# Designing a minibinder for an ArsR/SmtB family regulator

The target is a metalloregulator ArsR/SmtB family transcription factor from Nisaea.

Target sequence: MPALPIARMEEKAAEVADFLMAAANRNRLMVLCHLAEAGELTVNELAGLVRLSQPALSQHLARMAEEGLITARADGRRRFYALSQGPVSDLLAVLQKHFCPPDDTRAAAE

Starting binder: SFMDDLIEFLKKLFSDEEVEFIKELFKEFEKENEEKGNPNSEIFFFAKFKEEIVEKLKELKKNS

The two are predicted to dock like this:
């Protein structure tokens, strides 16, 4: 059996695990779903959509941004959040497909 | 399935050989999720299973 590059595998797996751990929260998953649909949203808009206080949501958003799930851009006094682009977007798409039901799937289930 | 789509993503980061090893570690997770059938339970359970993959690799790295 050929030797696997265990050290490299562990490093990559740890990065993916950190990413998934950051997304393993219903409020954070709902944030990702709303951002996928809207493109960009402010903290106030997201707070209404996920039914959290702005301080509680801001803690989630800070962690999600730190882990690379979302990005923020400032526009004057407002901060807009959007899904991260680049290599991580493929993993975000997998999460969205399975945890953000499309309208057809939601209607069928109900 | 979520697992199938996740495996496809992993193939972008890992060689085929590495993916097969990771799939072996996922077997236990798939059996438990089949019994439950809850998508939200799957994501939390998968995240926990993901930690175990890292822990197993840490053990192997330490022993090599």
């Amino acid at each position: 059996m050929p030797a696997l590059p265990i050290a490299r595998m562990e490093e990559k797996a740890a990065e993916v695990a950190d990413f998934l751990m950051a997304a393993a929260n219903r409020n954070r998953l709902m944030v990702l779903c709303h951002l996928a649909e809207a493109g960009e949203l402010t903290v106030n808009e997201l707070a209404g959509l996920v039914r959290l206080s702005q301080p509680a949501l801001s803690q989630h958003l800070a962690r999600m941004a730190e882990e690379g799930l979302i990005t923020a851009r400032a526009d004057g006094r407002r901060r807009f959040y959007a899904l991260s682009q680049g290599p991580v977007s493929d993993l975000l798409a997998v999460l969205q497909k399975h945890f953000c039901p499309p309208d057809d799937t939601r209607a069928a289930a109900e | 399935s979520f697992m199938d789509d996740l495996i496809e993503f992993l193939k972008k980061l890992f060689s085929d050989e590495e993916v097969e090893f990771i799939k072996e570690l996922f077997k236990e997770f798939e059996k438990e999720n089949e019994e439950k059938g809850n998508p939200n339970s799957e994501i939390f359970f998968f995240a926990k299973f993901k930690e175990e993959i890292v822990e197993k690799l840490k053990e192997l790295k330490k022993n090599s």

Every structure here is computed, and every gain, loss or tie is an estimate rather than a measurement.

## The outer helices

What does K12A+E17D+K58R+L60R do to the starting design? Binder Lys12 forms a salt bridge with target Asp90, while Glu17 grazes target Leu4, Lys58 lies against target Glu10 and Leu60 against target Ile6.

Predicted affinity decreases. Asp17 still grazes the target, but the other new residues make no steady contact, and binder Ile43 and Val54 lose packing too. Thinner packing may explain the drop.

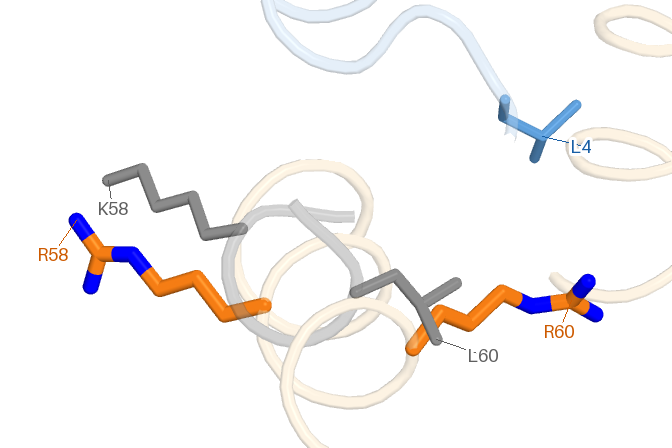
K58R and L60R with target Leu4, the old binder overlaid on the new pose, with old side chains gray, new ones orange and target residues blue. The close-ups each come from a single predicted structure, whose polar contacts are dashed; some don't hold up in repeat predictions, and the text doesn't count them.

How does F2E+P39S+K50I+L60V fare? Binder Phe2 covers target Val94, Leu95, His98 and Phe99. Binder Pro39 has no steady partner, Lys50 meets target Ala17, and Leu60 meets target Ile6.

This mutant underperforms in silico. Ile50 spreads across target Ala13, Val16, Ala17 and Leu20, but Glu2 keeps only His98. Placing a charge beside that largely nonpolar patch plausibly outweighs the gain.

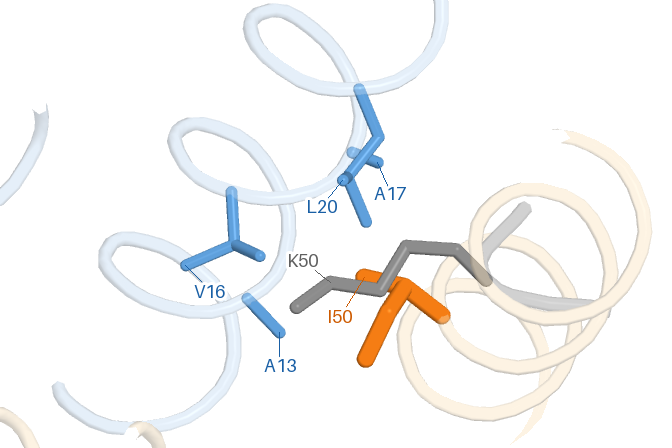
K50I with target Ala13, Val16, Ala17 and Leu20.

## Helix 2 and the target's two ends

What happens with E17G+E18G? Binder Glu17 only brushes target Leu4, whereas Glu18 rests on target Pro5 and Met9 and pairs with Arg8.

The mutant scores below the start, and its pose is uncertain. Glycines cannot supply that packing or salt bridge, and their flexibility may loosen helix 2.

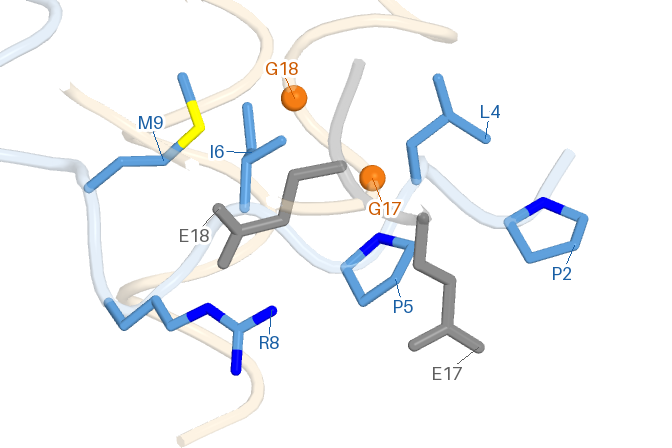
E17G and E18G with target Leu4, Pro5, Arg8 and Met9.

And F2Y+E18S? This alters both the binder ring on target Val94, Leu95, His98 and Phe99 and the glutamate paired with target Arg8.

It is predicted to bind far more weakly, with no reliable pose. Burying a hydroxyl could be costly, as could shortening residue 18, but the two cannot be separated.

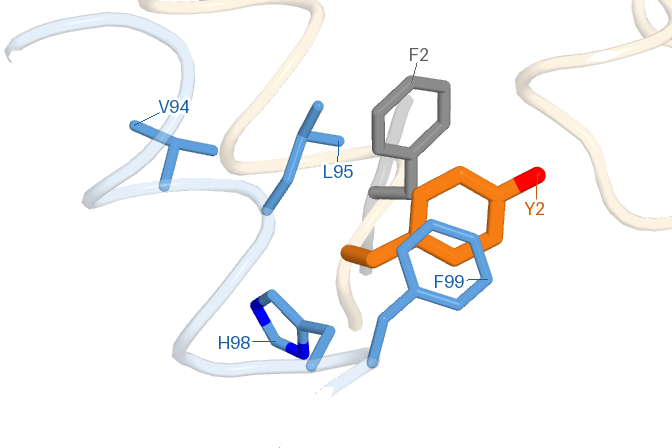
F2Y with target Val94, Leu95, His98 and Phe99.

Where does F2N+L13W+E18I+K58R land? Besides those same Phe2 and Glu18 contacts, it involves binder Leu13, which has a backbone hydrogen bond to target Lys12, and binder Lys58, which touches target Glu10.

It scores far below the start and cannot be placed with confidence. A polar residue at 2 and the loss of Glu18 are again suspects, as is the bulky tryptophan.

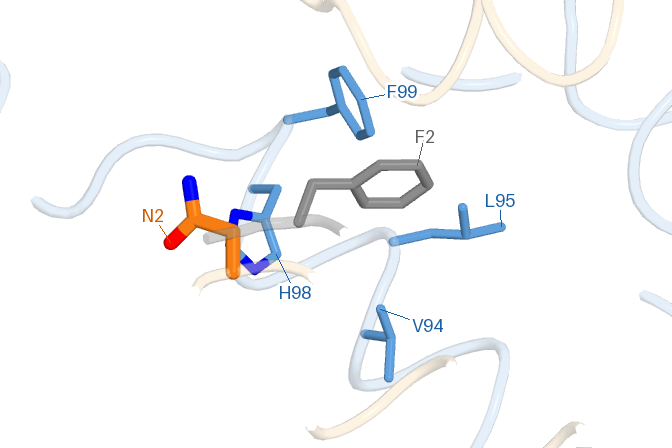
F2N with target Val94, Leu95, His98 and Phe99, the mutant overlaid on the earlier design's pose.

What follows from L6F+F46S? Binder Leu6 lightly touches target Leu91 and Val94, and binder Phe46 sits on target Leu20.

Predicted affinity decreases sharply, and the pose is doubtful. Serine probably covers Leu20 poorly, and the larger residue at 6 may crowd its neighbors.

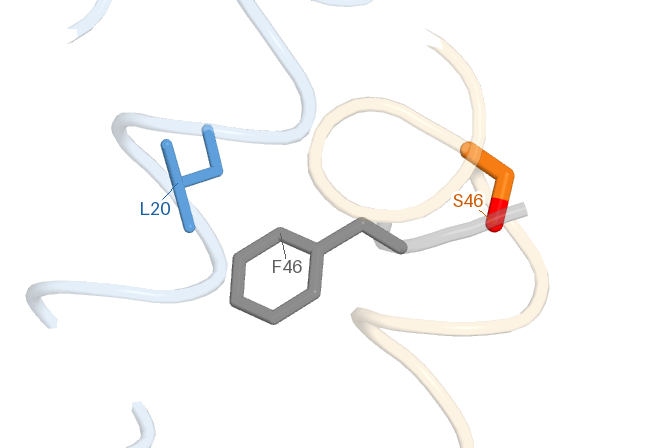
F46S with target Leu20, the mutant overlaid on the earlier design's pose.

What about F14Y+E17Q+N40D+F44I? Binder Phe14 lies on target Met9 and Lys12, and Glu17 skims target Leu4. Binder Asn40 hydrogen-bonds to target Arg26, while Phe44 has no steady contact.

The mutant underperforms badly in silico. Without a trustworthy pose, the contacts cannot explain why.

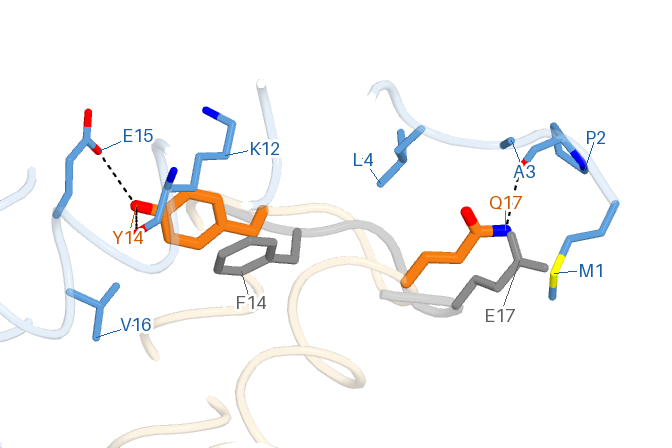
F14Y and E17Q with target Leu4, Lys12, Glu15 and Val16.

## Helix 3 and the central nonpolar surface

How does F2L+K50M compare? Binder Phe2 spans the target patch from Val94 to Phe99, and binder Lys50 touches only target Ala17.

It outperforms the start in silico and becomes the running best. Leu2 retains target His98 and Phe99, while Met50 covers Ala13, Val16 and Ala17. Binder Leu6, Pro39 and Ile43 also gain packing. Methionine likely suits this nonpolar stretch better than lysine, and leucine, unlike the earlier replacements at 2, adds no polar group.

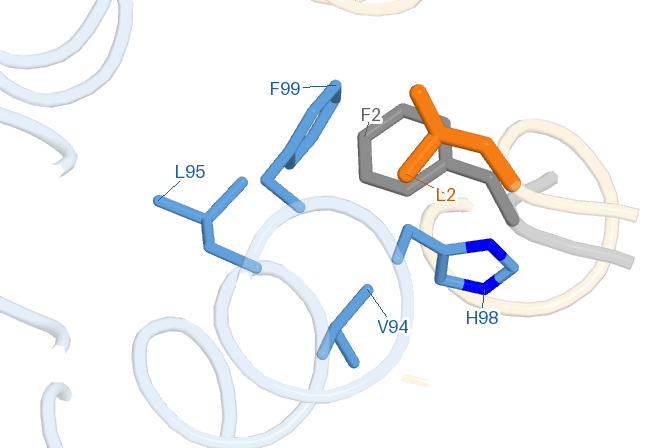
F2L with target Val94, Leu95, His98 and Phe99.

What does N40E+F44K bring? In the running best, binder Asn40 just reaches target Arg26, Leu29 and Phe99, and binder Phe44 rests on target Met21.

Predicted affinity increases, so both substitutions are carried forward. Glu40 meets target Ala24 and Asn25, Lys44 meets Ala24, and binder Ile53 gains target Ala13. These long side chains may suit an edge where their stems can pack while their charges stay in water.

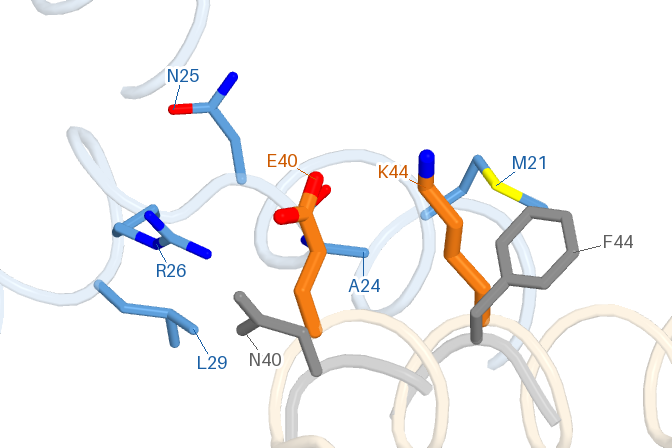
N40E and F44K with target Met21, Ala24, Asn25, Arg26 and Leu29.

What comes of F9L+F21L+I43L+F46Y? Binder Phe9 contacts target Asp90 and Leu91, and Phe21 contacts target Leu4 and Met9. Binder Ile43 nestles among target Leu20, Ala24, Leu29 and Leu95, and Phe46 also touches Leu20.

The set is predicted to destabilize the complex greatly. Leu9 adds target Val94, but Leu21 loses Leu4, Leu43 shifts off Leu20, and Tyr46 hardly reaches it. Uncovering target Leu20 is one plausible cost.

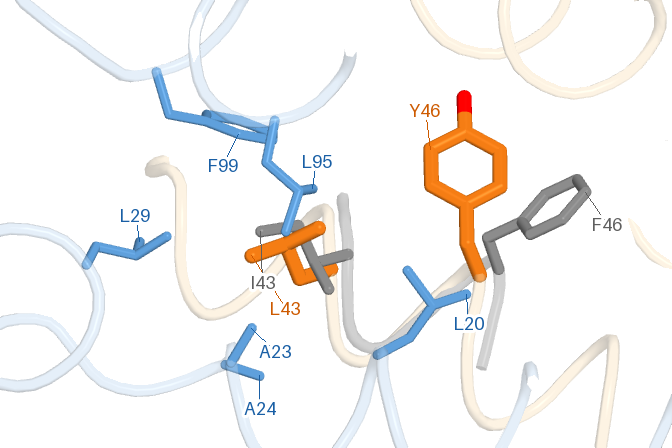
I43L and F46Y with target Leu20, Ala23, Ala24, Leu29, Leu95 and Phe99.

How about E42V+I43V? Binder Glu42 has no steady partner, while Ile43 fills the pocket of target Leu20, Ala24, Leu29 and Leu95.

This mutant scores below the running best. Val42 finds no partner either, and Val43 keeps only Ala24. In this pose, valine seems too short to reach the leucines.

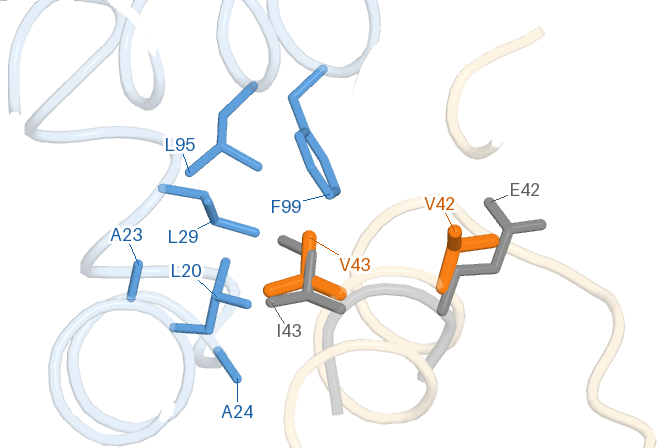
E42V and I43V with target Leu20, Ala24, Leu29 and Leu95.

What if the pair is L13F+I43V? Binder Leu13 offers its backbone hydrogen bond to target Lys12, and Ile43 occupies the same pocket.

Binding is predicted to be weaker. Phe13 reaches target Lys12, Glu15, Val16, Phe19 and Pro87, yet Val43 again holds only Ala24. The recurrence suggests that, in this background, extra packing elsewhere does not repay an underfilled pocket.

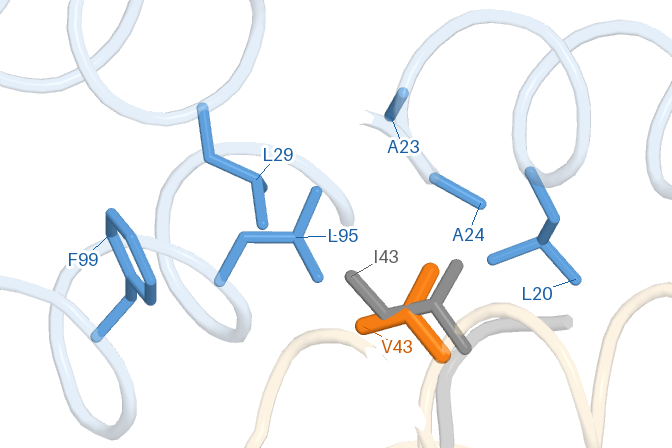
I43V with target Leu20, Ala24, Leu29 and Leu95.

Where does I43A+L57V leave things? Along with pocket residue Ile43, it changes binder Leu57, which lies on target Ile6, Met9 and Glu10.

Predicted affinity decreases steeply. Val57 keeps the same partners, whereas Ala43 only grazes target Leu20, Ala24 and Leu95, so the emptied pocket is the likelier cause.

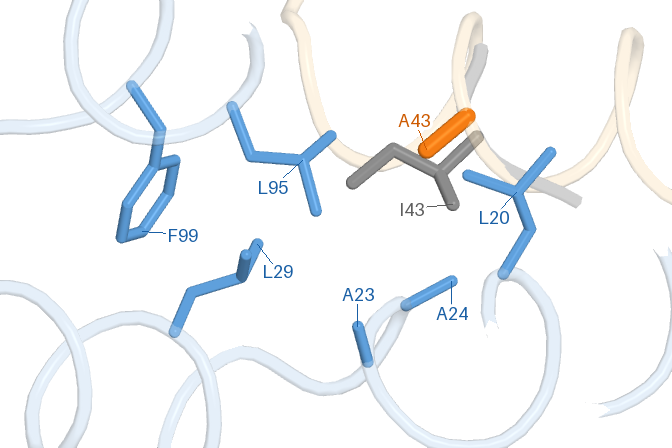
I43A with target Leu20, Ala24, Leu29 and Leu95.

What is the effect of K36M+E42V+F46L+K58R? Binder Lys36 and Glu42 lack steady contacts, Phe46 touches target Leu20, and Lys58 touches target Glu10.

The mutant is predicted to bind more tightly and takes over as the running best. Met36 brushes target Phe99, Val42 now lies on Leu95 and Phe99, Leu46 keeps Leu20, and Arg58 forms a salt bridge with Glu10. Binder Phe9 and Leu13 gain target Pro87, though a few contacts elsewhere fade. E42V and K58R also appear in lower-scoring mutants, so any benefit probably depends on their companions.

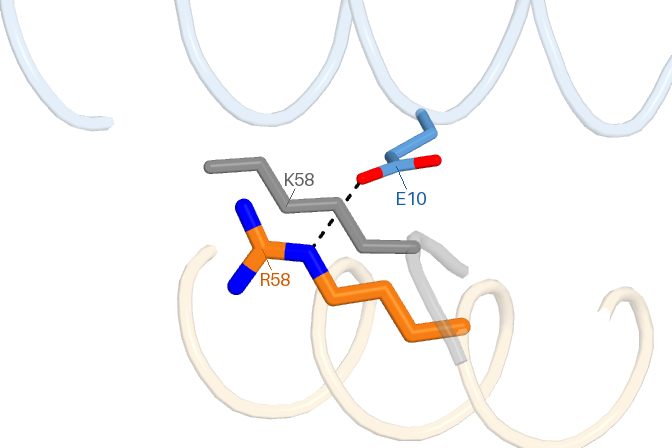
K58R with target Glu10.

## The pocket and the charged rim

How does F9I+E18Q+I43F+K61E perform? Binder Phe9 now covers target Pro87, Asp90 and Leu91, and Glu18 touches target Met9 and pairs with target Lys12. Binder Ile43 fills its pocket, now including target Ala23, and Lys61 touches target Ile6 and pairs with Glu10.

It scores far below the running best. Ile9 trades target Pro87 for Val94, Gln18 swaps its salt bridge for a hydrogen bond to the backbone of target Pro5, and Glu61 puts like charge near Glu10. Phe43 adds target Leu91 but may overfill the pocket. No single culprit is isolated.

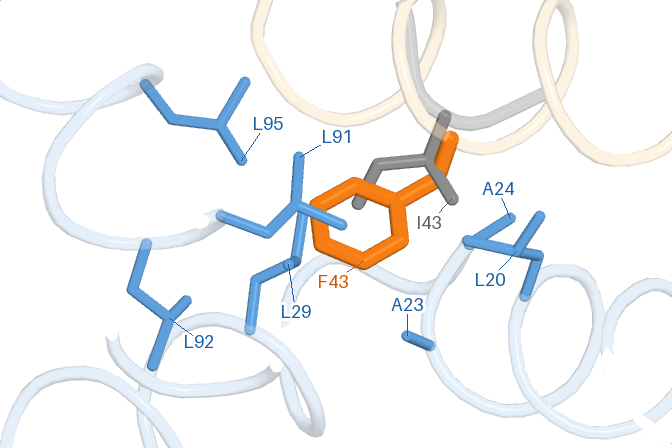
I43F with target Leu20, Ala23, Ala24, Leu29, Leu91 and Leu95.

What does K12N+N38D change? Binder Lys12 pairs with target Asp90, and binder Asn38 skims target Phe99.

Predicted affinity is essentially unchanged, and the running best stays. Asp38 still skims Phe99, while Asn12 has no steady contact. The lost salt bridge seems to contribute little, perhaps because water competes for it.

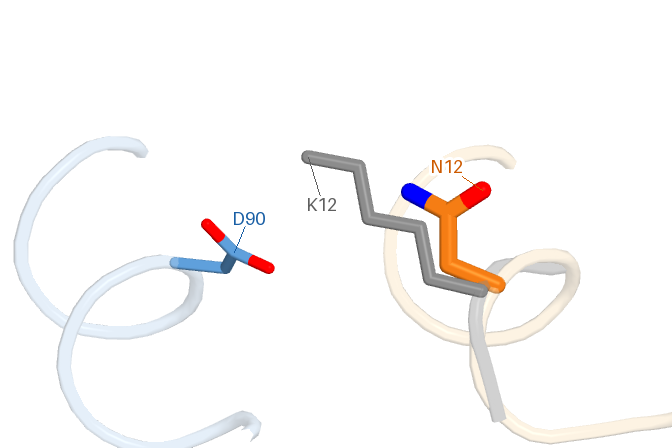
K12N with target Asp90.

And I43V+K61E? Binder Ile43 contacts target Leu20, Ala23, Ala24, Leu29 and Leu95, and binder Lys61 touches target Ile6 and pairs with Glu10.

The mutant scores about level with the running best and is not carried forward. Here Val43 keeps all of those partners, perhaps because the changes at 42 and 46 seat the helix differently. Glu61 again lies near target Glu10, so that repulsion alone is unlikely to explain the earlier large drop.

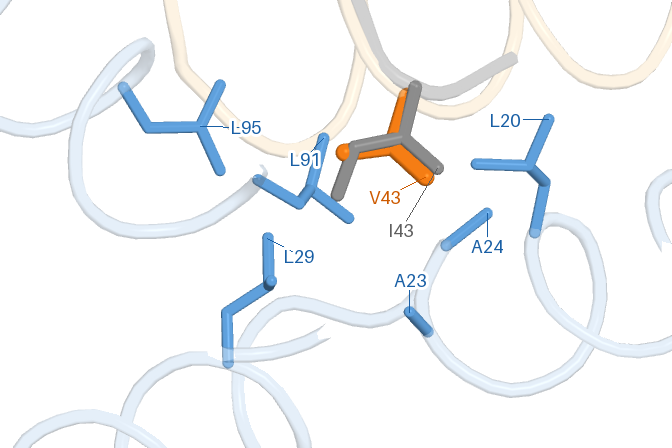
I43V with target Leu20, Ala23, Ala24, Leu29 and Leu95.

## What this target wants

The best design overall carries F2L+K36M+N40E+E42V+F44K+F46L+K50M+K58R. It scores far above the start, and its modelled interface is confident.

Final binder: SLMDDLIEFLKKLFSDEEVEFIKELFKEFEKENEEMGNPESVIKFLAKFMEEIVEKLRELKKNS

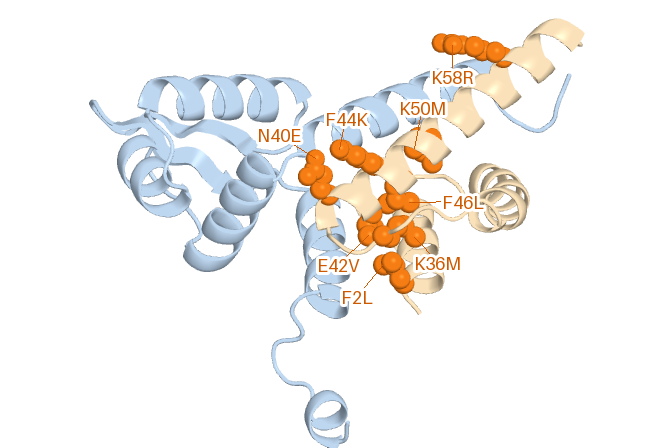
The final complex, with the target pale blue, the binder pale orange and side chains that differ from the start as orange spheres.

The predictions favor a continuous nonpolar face on binder helix 3. Isoleucine at 43 fills the pocket of target Leu20, Ala24, Leu29 and Leu95, with valine tolerated only where it still reaches those leucines. Around it, the favored combination places binder Val42 on target Leu95 and Phe99, Leu46 on Leu20, and Met50 across Ala13, Val16 and Ala17.

Elsewhere, they favor a nonpolar binder residue at 2 beside target His98, and keeping Phe9 and Glu18, although the evidence comes from combined substitutions. Long charged side chains suit binder positions 40, 44 and 58, while the salt bridges from binder Lys12 and Lys61 appear dispensable.

The predictions argue against polar groups at binder positions 2 and 46, glycines in helix 2, and alanine or a bulky ring at 43. Added contacts seem to help only when the central packing is preserved.